# Changes to a nanobody against a DUF3006 protein

The target was a DUF3006 domain-containing protein from Bacillaceae, possibly just one domain of it, and the binder was a 126-residue nanobody (VHH).

Target: MSSDGKYTVDQFEGDYAVLLFRPDESIVVNVKKQELPPTVKEGDILHVSFNSQNAVTSAVILEDETKSARKTAEDLIKKLRNK

Starting design: QVQLQESGGGLVQAGGSLRLSCAASERIMSEYGMGWFRQGPGKEREFAAAIGPGGSWSYYADSVKGRFTISRDNDKNTVYLQMNSLKPDDTAVYYCAAFDLRDSDWDTDPSSFGYWGQGTQVTVSS

Backbone model:
Amino acid sequence: MSSDGKYTVDQFEGDYAVLLFRPDESIVVNVKKQELPPTVKEGDILHVSFNSQNAVTSAVILEDETKSARKTAEDLIKKLRNK
Amino acid sequence: QVQLQESGGGLVQAGGSLRLSCAASERIMSEYGMGWFRQGPGKEREFAAAIGPGGSWSYYADSVKGRFTISRDNDKNTVYLQMNSLKPDDTAVYYCAAFDLRDSDWDTDPSSFGYWGQGTQVTVSS
């Protein structure tokens, strides 16, 4: 049974999105793209809820956390390139 | 055969509420996302709201966000648009539509929607 919580969109594979559970990124959940908002992109952070049959019942892009995560990644890349 | 049929339109005073219904075939409800568009007098058809096939997400135009709620009942093969705090500018023919979520380039343009209802008139009096 998949846990409700925060996930990062890792990549898209055909009709599926590969989500990494943020509390434990070794936990990977594949969901159909149709269960996610159509504006979702790689690197987005989502709050996802599941029912007892592991179907997605709610998926919401966490825009503030997504923006913060992207800025952190951009700042790190700059440091690595400018070092 | 009609695949999408709207109902529930009518005349309502400003500030009032109205719920639109869209009856769809089982195939459309199971395979497609659903949405509502509207066309006011002298205006182009514009996106209002959309909902995923399982109801896990909804998406709204800025002009209706916070006032309109899209929902679906898969047991009844029906999509709803609850419209609250209606304004005269909400006066329009409201269309139910379906779109194929397998198209990763989906957007809110009417051309991205493959199935349409006949429309239901909503008139909001001042």

Numbering runs sequentially along each chain, not by an antibody scheme. All structures and binding effects here were computed, not measured.

The starting design sat against a helix and loop spanning target residues 33 to 39, and a nearby strand. In its CDR2 loop, W57 hydrogen-bonded to the backbone of target Q34 and L36 and lay against E35 through P38. Binder S56 bonded to the target's E35 backbone, packed against its V56 and S58, and paired backbone to backbone with its A59. Binder P53 and Y59 met target Q34 and T39, respectively, while in CDR3, L101 met Q34 and W106 met P38.

Every change below was in the binder. Each mutant was built on the reference, the best design up to that point, and replaced it only if it ranked higher.

## G52→D and S56→G

Next to the reference, the G52→D, S56→G mutant was predicted to bind worse. No reliable pose emerged, so its contacts are unknown. Binder G52 had only grazed target Q34, and aspartate added bulk and charge there. Glycine at 56 removed the side chain that had rested on the target's strand, and may have loosened the loop.

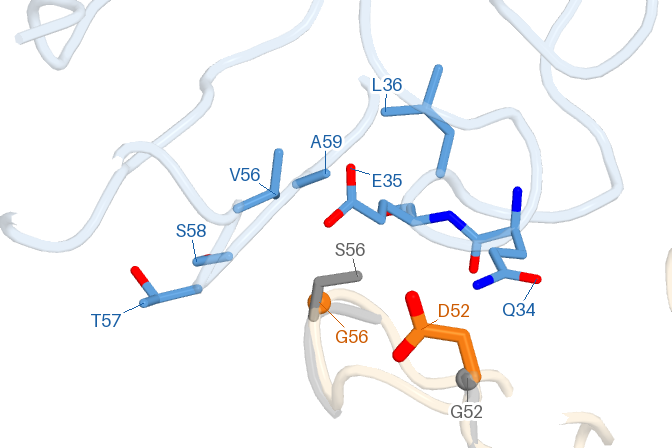
G52→D and S56→G overlaid on the reference pose near target Q34, E35 and A59, with old side chains gray, new ones orange and target residues blue. These views use one predicted model apiece and draw its polar contacts as dashes; the description keeps to bonds found in a majority of the models.

## P53→V and W57→M

After P53→V and W57→M, the binder was expected to bind more loosely. It could not be placed with confidence. Methionine is greasy, but has neither tryptophan's flat ring to cover target P37 and P38 nor its NH to donate to the backbone. Valine also gave up the rigidity of the proline beside target Q34.

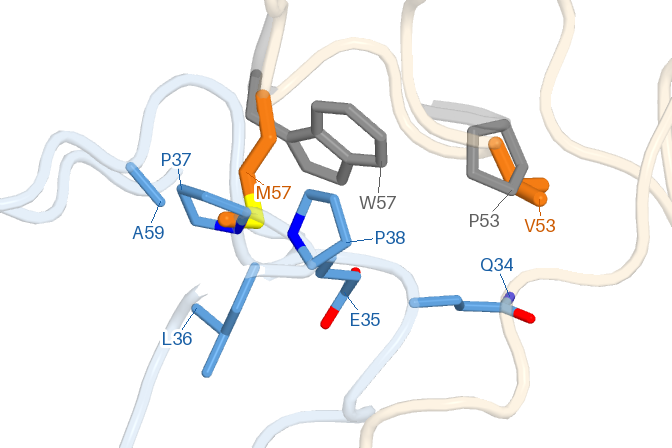
P53→V and W57→M overlaid on the reference pose, with target Q34 through P38.

## P53→Q and S56→Y

P53→Q and S56→Y made predicted binding weaker. The pose was again uncertain. A flexible, polar chain replaced the compact ring against target Q34, and tyrosine may have been too large where serine had fitted between target E35 and the strand.

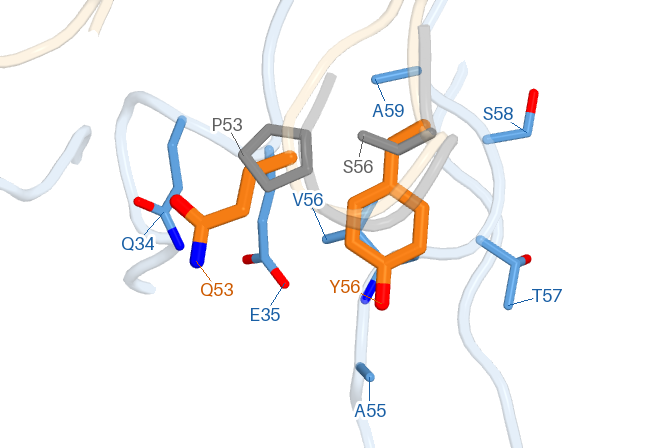
P53→Q and S56→Y overlaid on the reference pose, with target Q34, E35 and A55 through A59.

## G52→A and S56→F

The G52→A, S56→F mutant was expected to bind less well than the reference, and had no dependable pose. Alanine added only a methyl near target Q34, whereas phenylalanine brought a whole ring beside the backbone pairing with target A59. Crowding at 56 seemed plausible, though position 52 might also need glycine.

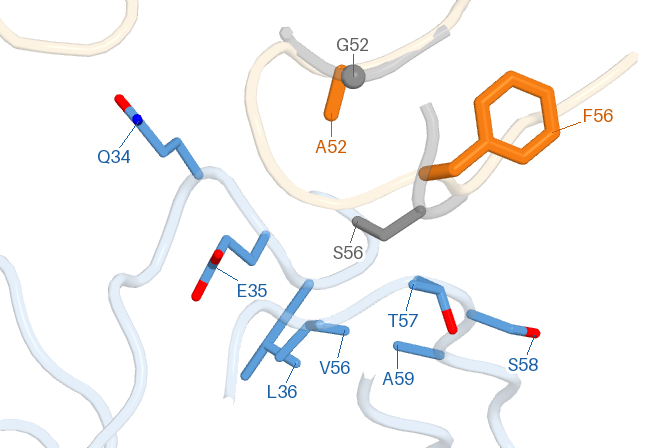
G52→A and S56→F overlaid on the reference pose, with target Q34, E35 and V56 through A59.

## S56→A and W57→S

With S56→A and W57→S, the modelled grip loosened. No convincing pose was found. Alanine lacked the hydroxyl that had reached the backbone of target E35. Serine at 57 was the bigger chemical loss, being too short to cover target E35 through P38 as tryptophan had.

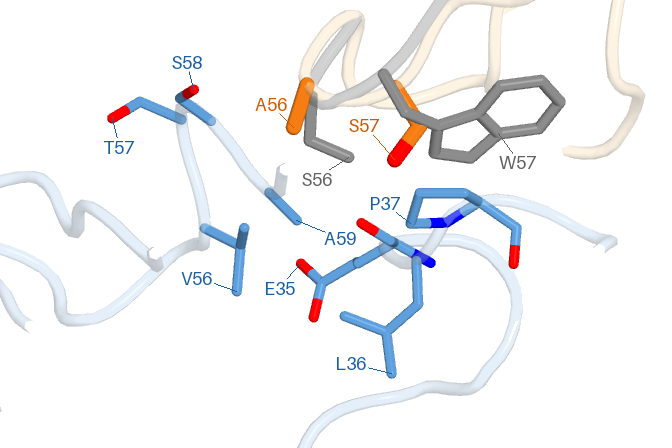
S56→A and W57→S overlaid on the reference pose, with target E35 through P37 and V56 through A59.

## S56→R and S104→V

S56→R and S104→V weakened computed binding. The placement was unresolved. Arginine might seem to suit the acidic target E35, but serine had bonded to that residue's backbone, and a long chain may not have fitted. Valine also added bulk where binder S104 had just brushed target K33.

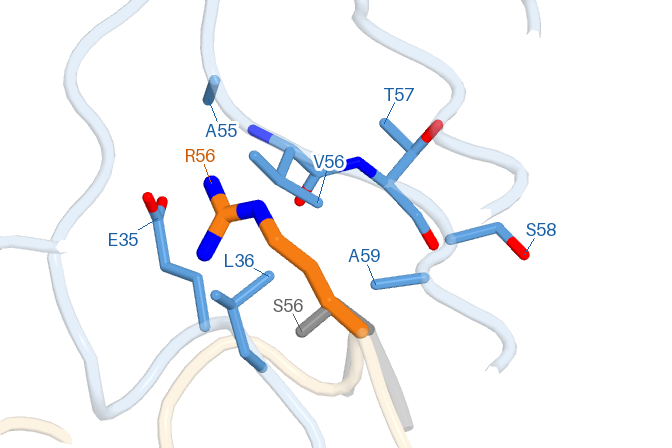
S56→R overlaid on the reference pose, with target E35, L36 and A55 through A59.

## F99→Y and D107→G

Compared with the reference, the F99→Y, D107→G mutant was predicted to bind better. Neither original residue had held a steady contact. Now Y99 lightly touched target Q34 and P38, and G107 grazed P38.

More happened nearby: the backbone of binder G33 bonded to target Q34, binder Y59 reached P38, and W106 packed against target K33. The added hydroxyl or the smaller, uncharged residue may have let the loops settle closer. Both changes were carried forward.

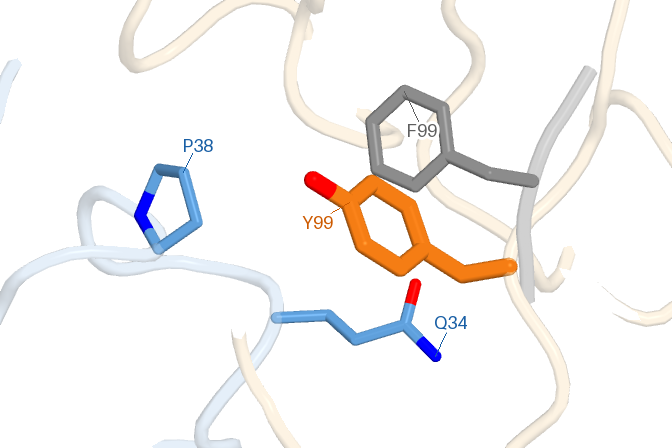
F99→Y with target Q34 and P38.

## P53→L and G107→H

After P53→L and G107→H, the binder was predicted to bind far more loosely, with no trustworthy pose. Histidine put a ring where glycine had passed close to target P38. Leucine, like valine and glutamine before it, may have failed to hold the loop against target Q34 as proline did.

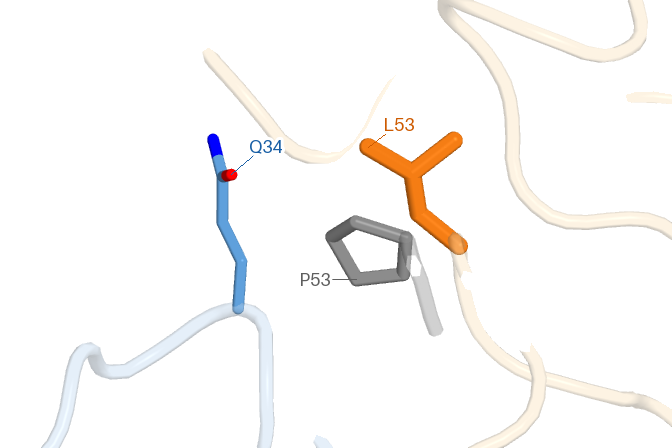
P53→L with target Q34.

## W57→N and T108→R

W57→N and T108→R made predicted binding much weaker. The binder had no well-defined position. Asparagine can donate hydrogen bonds but offers little surface for the target's two prolines. Binder T108 had by now come to rest on target P38, a nonpolar ring that probably suited a long, charged arginine poorly.

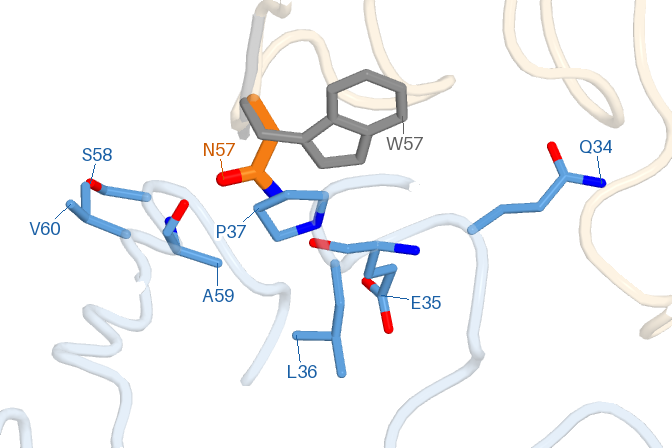
W57→N overlaid on the reference pose, with target Q34 through P37 and S58 through V60.

## G55→E and S56→T

Beside the reference, the G55→E, S56→T mutant was computed to bind worse. Glutamate only skimmed target T57, as glycine had. Threonine kept the bonds to target E35 and A59 and the packing on V56 and T57, but lost S58. Its extra methyl may have spoiled a close fit, though the new charge could also have mattered.

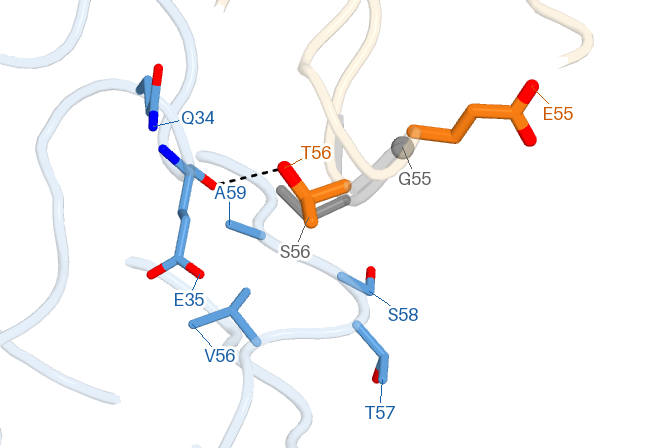
G55→E and S56→T with target Q34, E35 and V56 through A59.

## S56→N and Y59→L

Following S56→N and Y59→L, the binder was expected to hold less tightly. Asparagine kept both hydrogen bonds but traded packing on target S58 for E35. Leucine still met target P38 but, shorter than tyrosine, missed T39. Although binder Y99 gained packing on P38, T108 lost it, and W106 lost a bond to the target's L36 backbone.

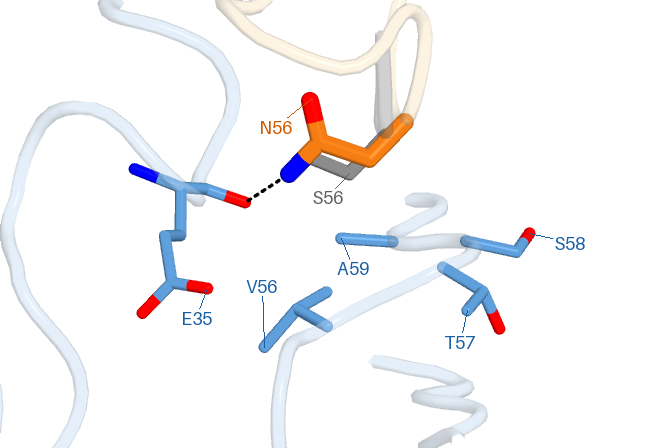
S56→N with target E35 and V56 through A59.

## E31→G and Y99→F

E31→G and Y99→F weakened predicted binding greatly. Both positions lost their light contacts, and the pose shifted. Binder G33 no longer bonded to target Q34, W106 left Q34, and Y59 left P38. The G33 and Y59 contacts had arrived along with Y99, which suggests that its hydroxyl helped seat the binder, although E31→G clouds that reading.

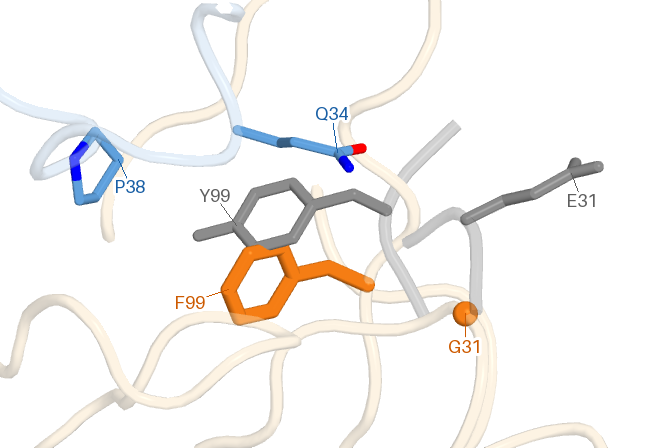
E31→G and Y99→F with target Q34 and P38.

## S56→A and R102→S

Against the reference, the S56→A, R102→S mutant was predicted to bind better. Alanine gave up the bond to target E35 but kept the packing on target V56, T57 and S58 and the pairing with A59. Small size apparently mattered more than the hydroxyl, which points to W57→S as the trouble in the earlier S56→A mutant.

Position 102 had no steady contact before or after, so the contacts did not explain the gain. Both changes were kept.

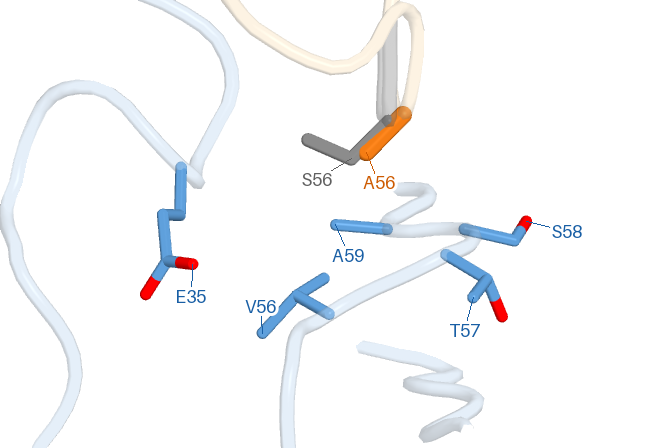
S56→A with target E35 and V56 through A59.

## G107→E and T108→I

After G107→E and T108→I, the binder was expected to bind much less tightly. Both positions lost touch with target P38. Binder W106 also stopped packing on target K33 and Q34, and the bond from binder G33 to Q34 vanished. Larger side chains here may have pushed CDR3 out of place.

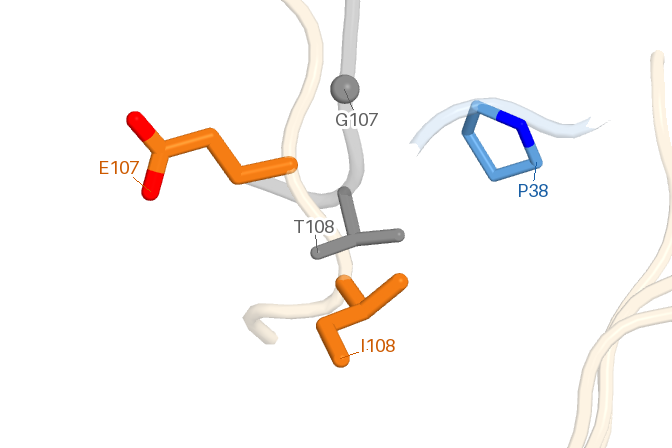
G107→E and T108→I with target P38.

## G33→P and A56→S

G33→P and A56→S made computed binding far weaker, even though serine restored the bond to target E35. Proline packed against target Q34 but lost the backbone hydrogen bond that glycine had made. Proline has no backbone NH and restricts the chain's shape. It was the likelier cause, since serine at 56 had served in earlier references.

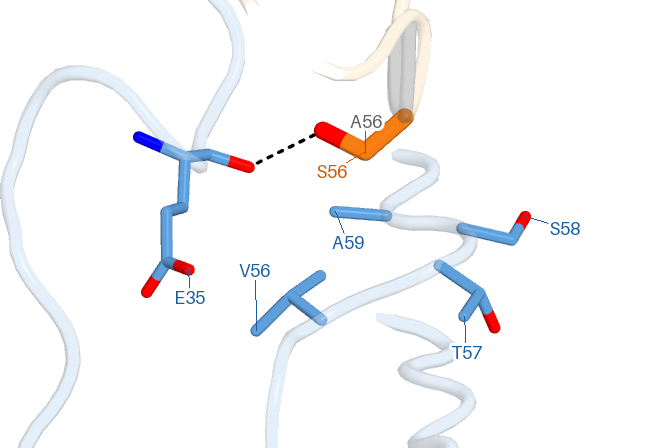
A56→S with target E35 and V56 through A59.

## Y32→N and G55→S

Relative to the reference, the Y32→N, G55→S mutant was expected to bind better. Tyrosine had merely brushed target Q34, whereas asparagine hydrogen-bonded to it, and binder Y99 now packed against Q34 too. A short amide is a natural partner for glutamine, so this was a plausible source of the gain. Serine added only a faint touch on target T57. Both changes went forward.

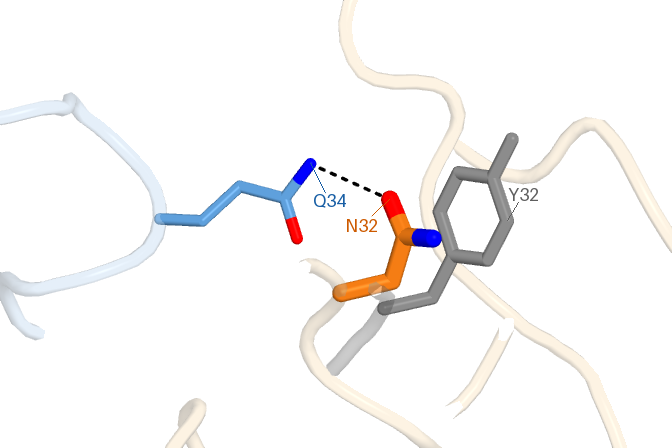
Y32→N with target Q34.

## G54→L and S104→G

With G54→L and S104→G, the binder was predicted to bind tighter. Glycine at 54 had grazed only target T57, while leucine also reached target N51, A55 and V56, all lightly. At 104, a faint contact with target K33 became a hydrogen bond from the binder's backbone, perhaps because glycine let the loop bend closer. Either could have helped, and this mutant became the reference.

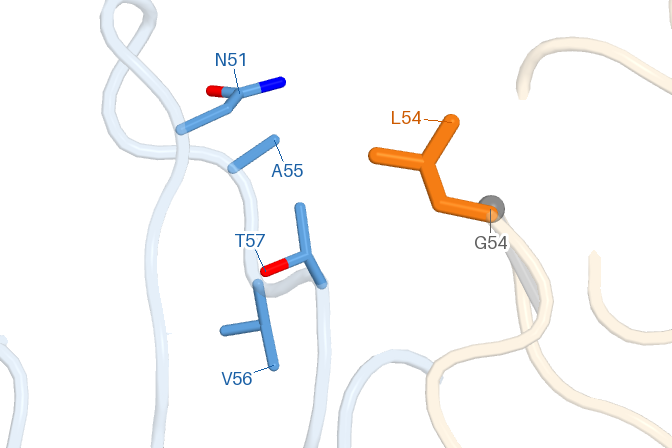
G54→L with target N51, A55, V56 and T57.

## G33→Q and S55→A

G33→Q and S55→A sharply weakened predicted binding. Alanine skimmed target T57 just as serine had, but glutamine lost the backbone bond to target Q34. Binder N32 lost its bond to Q34 too, and W106 lost one to the P37 backbone while picking up target F12. Taken with G33→P, this suggested that position 33 had little room for a side chain.

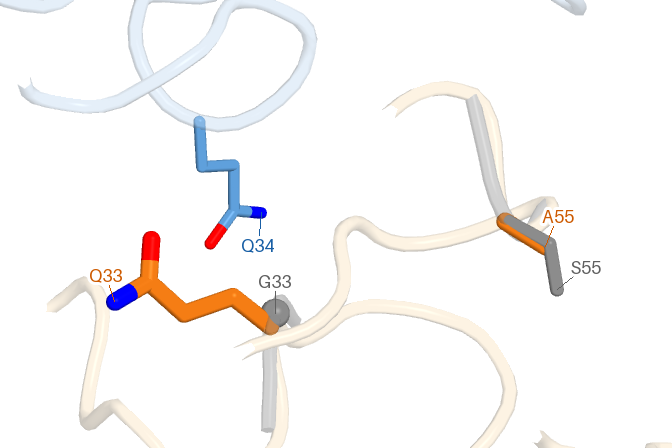
G33→Q and S55→A with target Q34.

## N32→Q and W106→Q

Next to the reference, the N32→Q, W106→Q mutant was predicted to bind worse. One methylene longer than asparagine, Q32 no longer bonded to target Q34. Binder Q106 still bonded to the target's backbone, at K33, Q34 and L36 instead of K33, L36 and P37, but lost tryptophan's packing on K33 and P37. The amide seemed to replace the ring's polar role better than its surface.

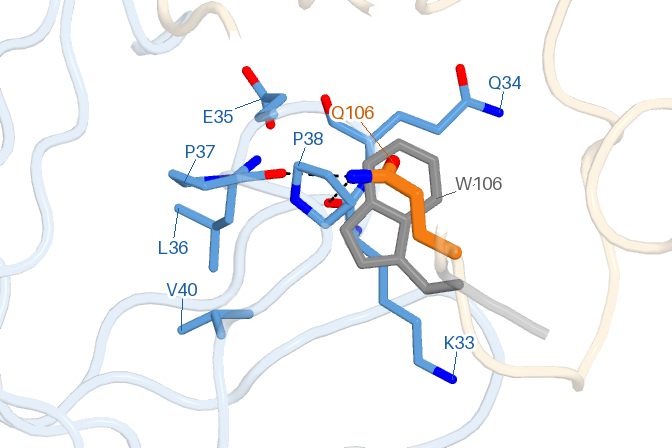
W106→Q with target K33 through P38 and V40.

## The best design and what this target wants

The best design was the G54→L, S104→G mutant, which also carried Y32→N, G55→S, S56→A, F99→Y, R102→S and D107→G. It was predicted to bind far better than the start, with a confidently modelled interface.

Final design: QVQLQESGGGLVQAGGSLRLSCAASERIMSENGMGWFRQGPGKEREFAAAIGPLSAWSYYADSVKGRFTISRDNDKNTVYLQMNSLKPDDTAVYYCAAYDLSDGDWGTDPSSFGYWGQGTQVTVSS

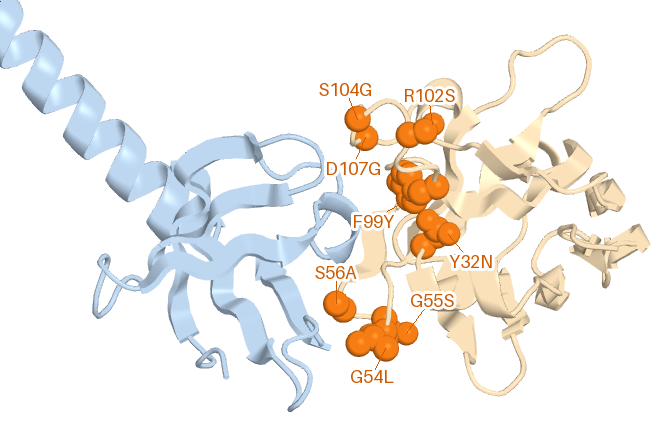
The final complex, with the target pale blue, the binder pale orange and side chains that differ from the start as orange spheres.

Because changes always came in pairs, preferences at single positions remain inferences. The predictions favored tryptophans at binder positions 57 and 106, covering the target's P37 and P38 while bonding to nearby backbone. Binder Y59 and T108 added packing on P38. Around target Q34, they favored a short amide at binder 32, glycine at 33, proline at 53, tyrosine at 99 and the untested leucine at 101.

Elsewhere, the predictions favored small side chains: alanine at binder 56, pairing with target A59, glycine at 104, bonding to target K33, and glycine at 107, beside P38. Position 54, at the edge, accepted a leucine. They argued against replacing either tryptophan or the proline at 53, adding a side chain at 33 or 107, going larger than serine at 56, or enlarging 108.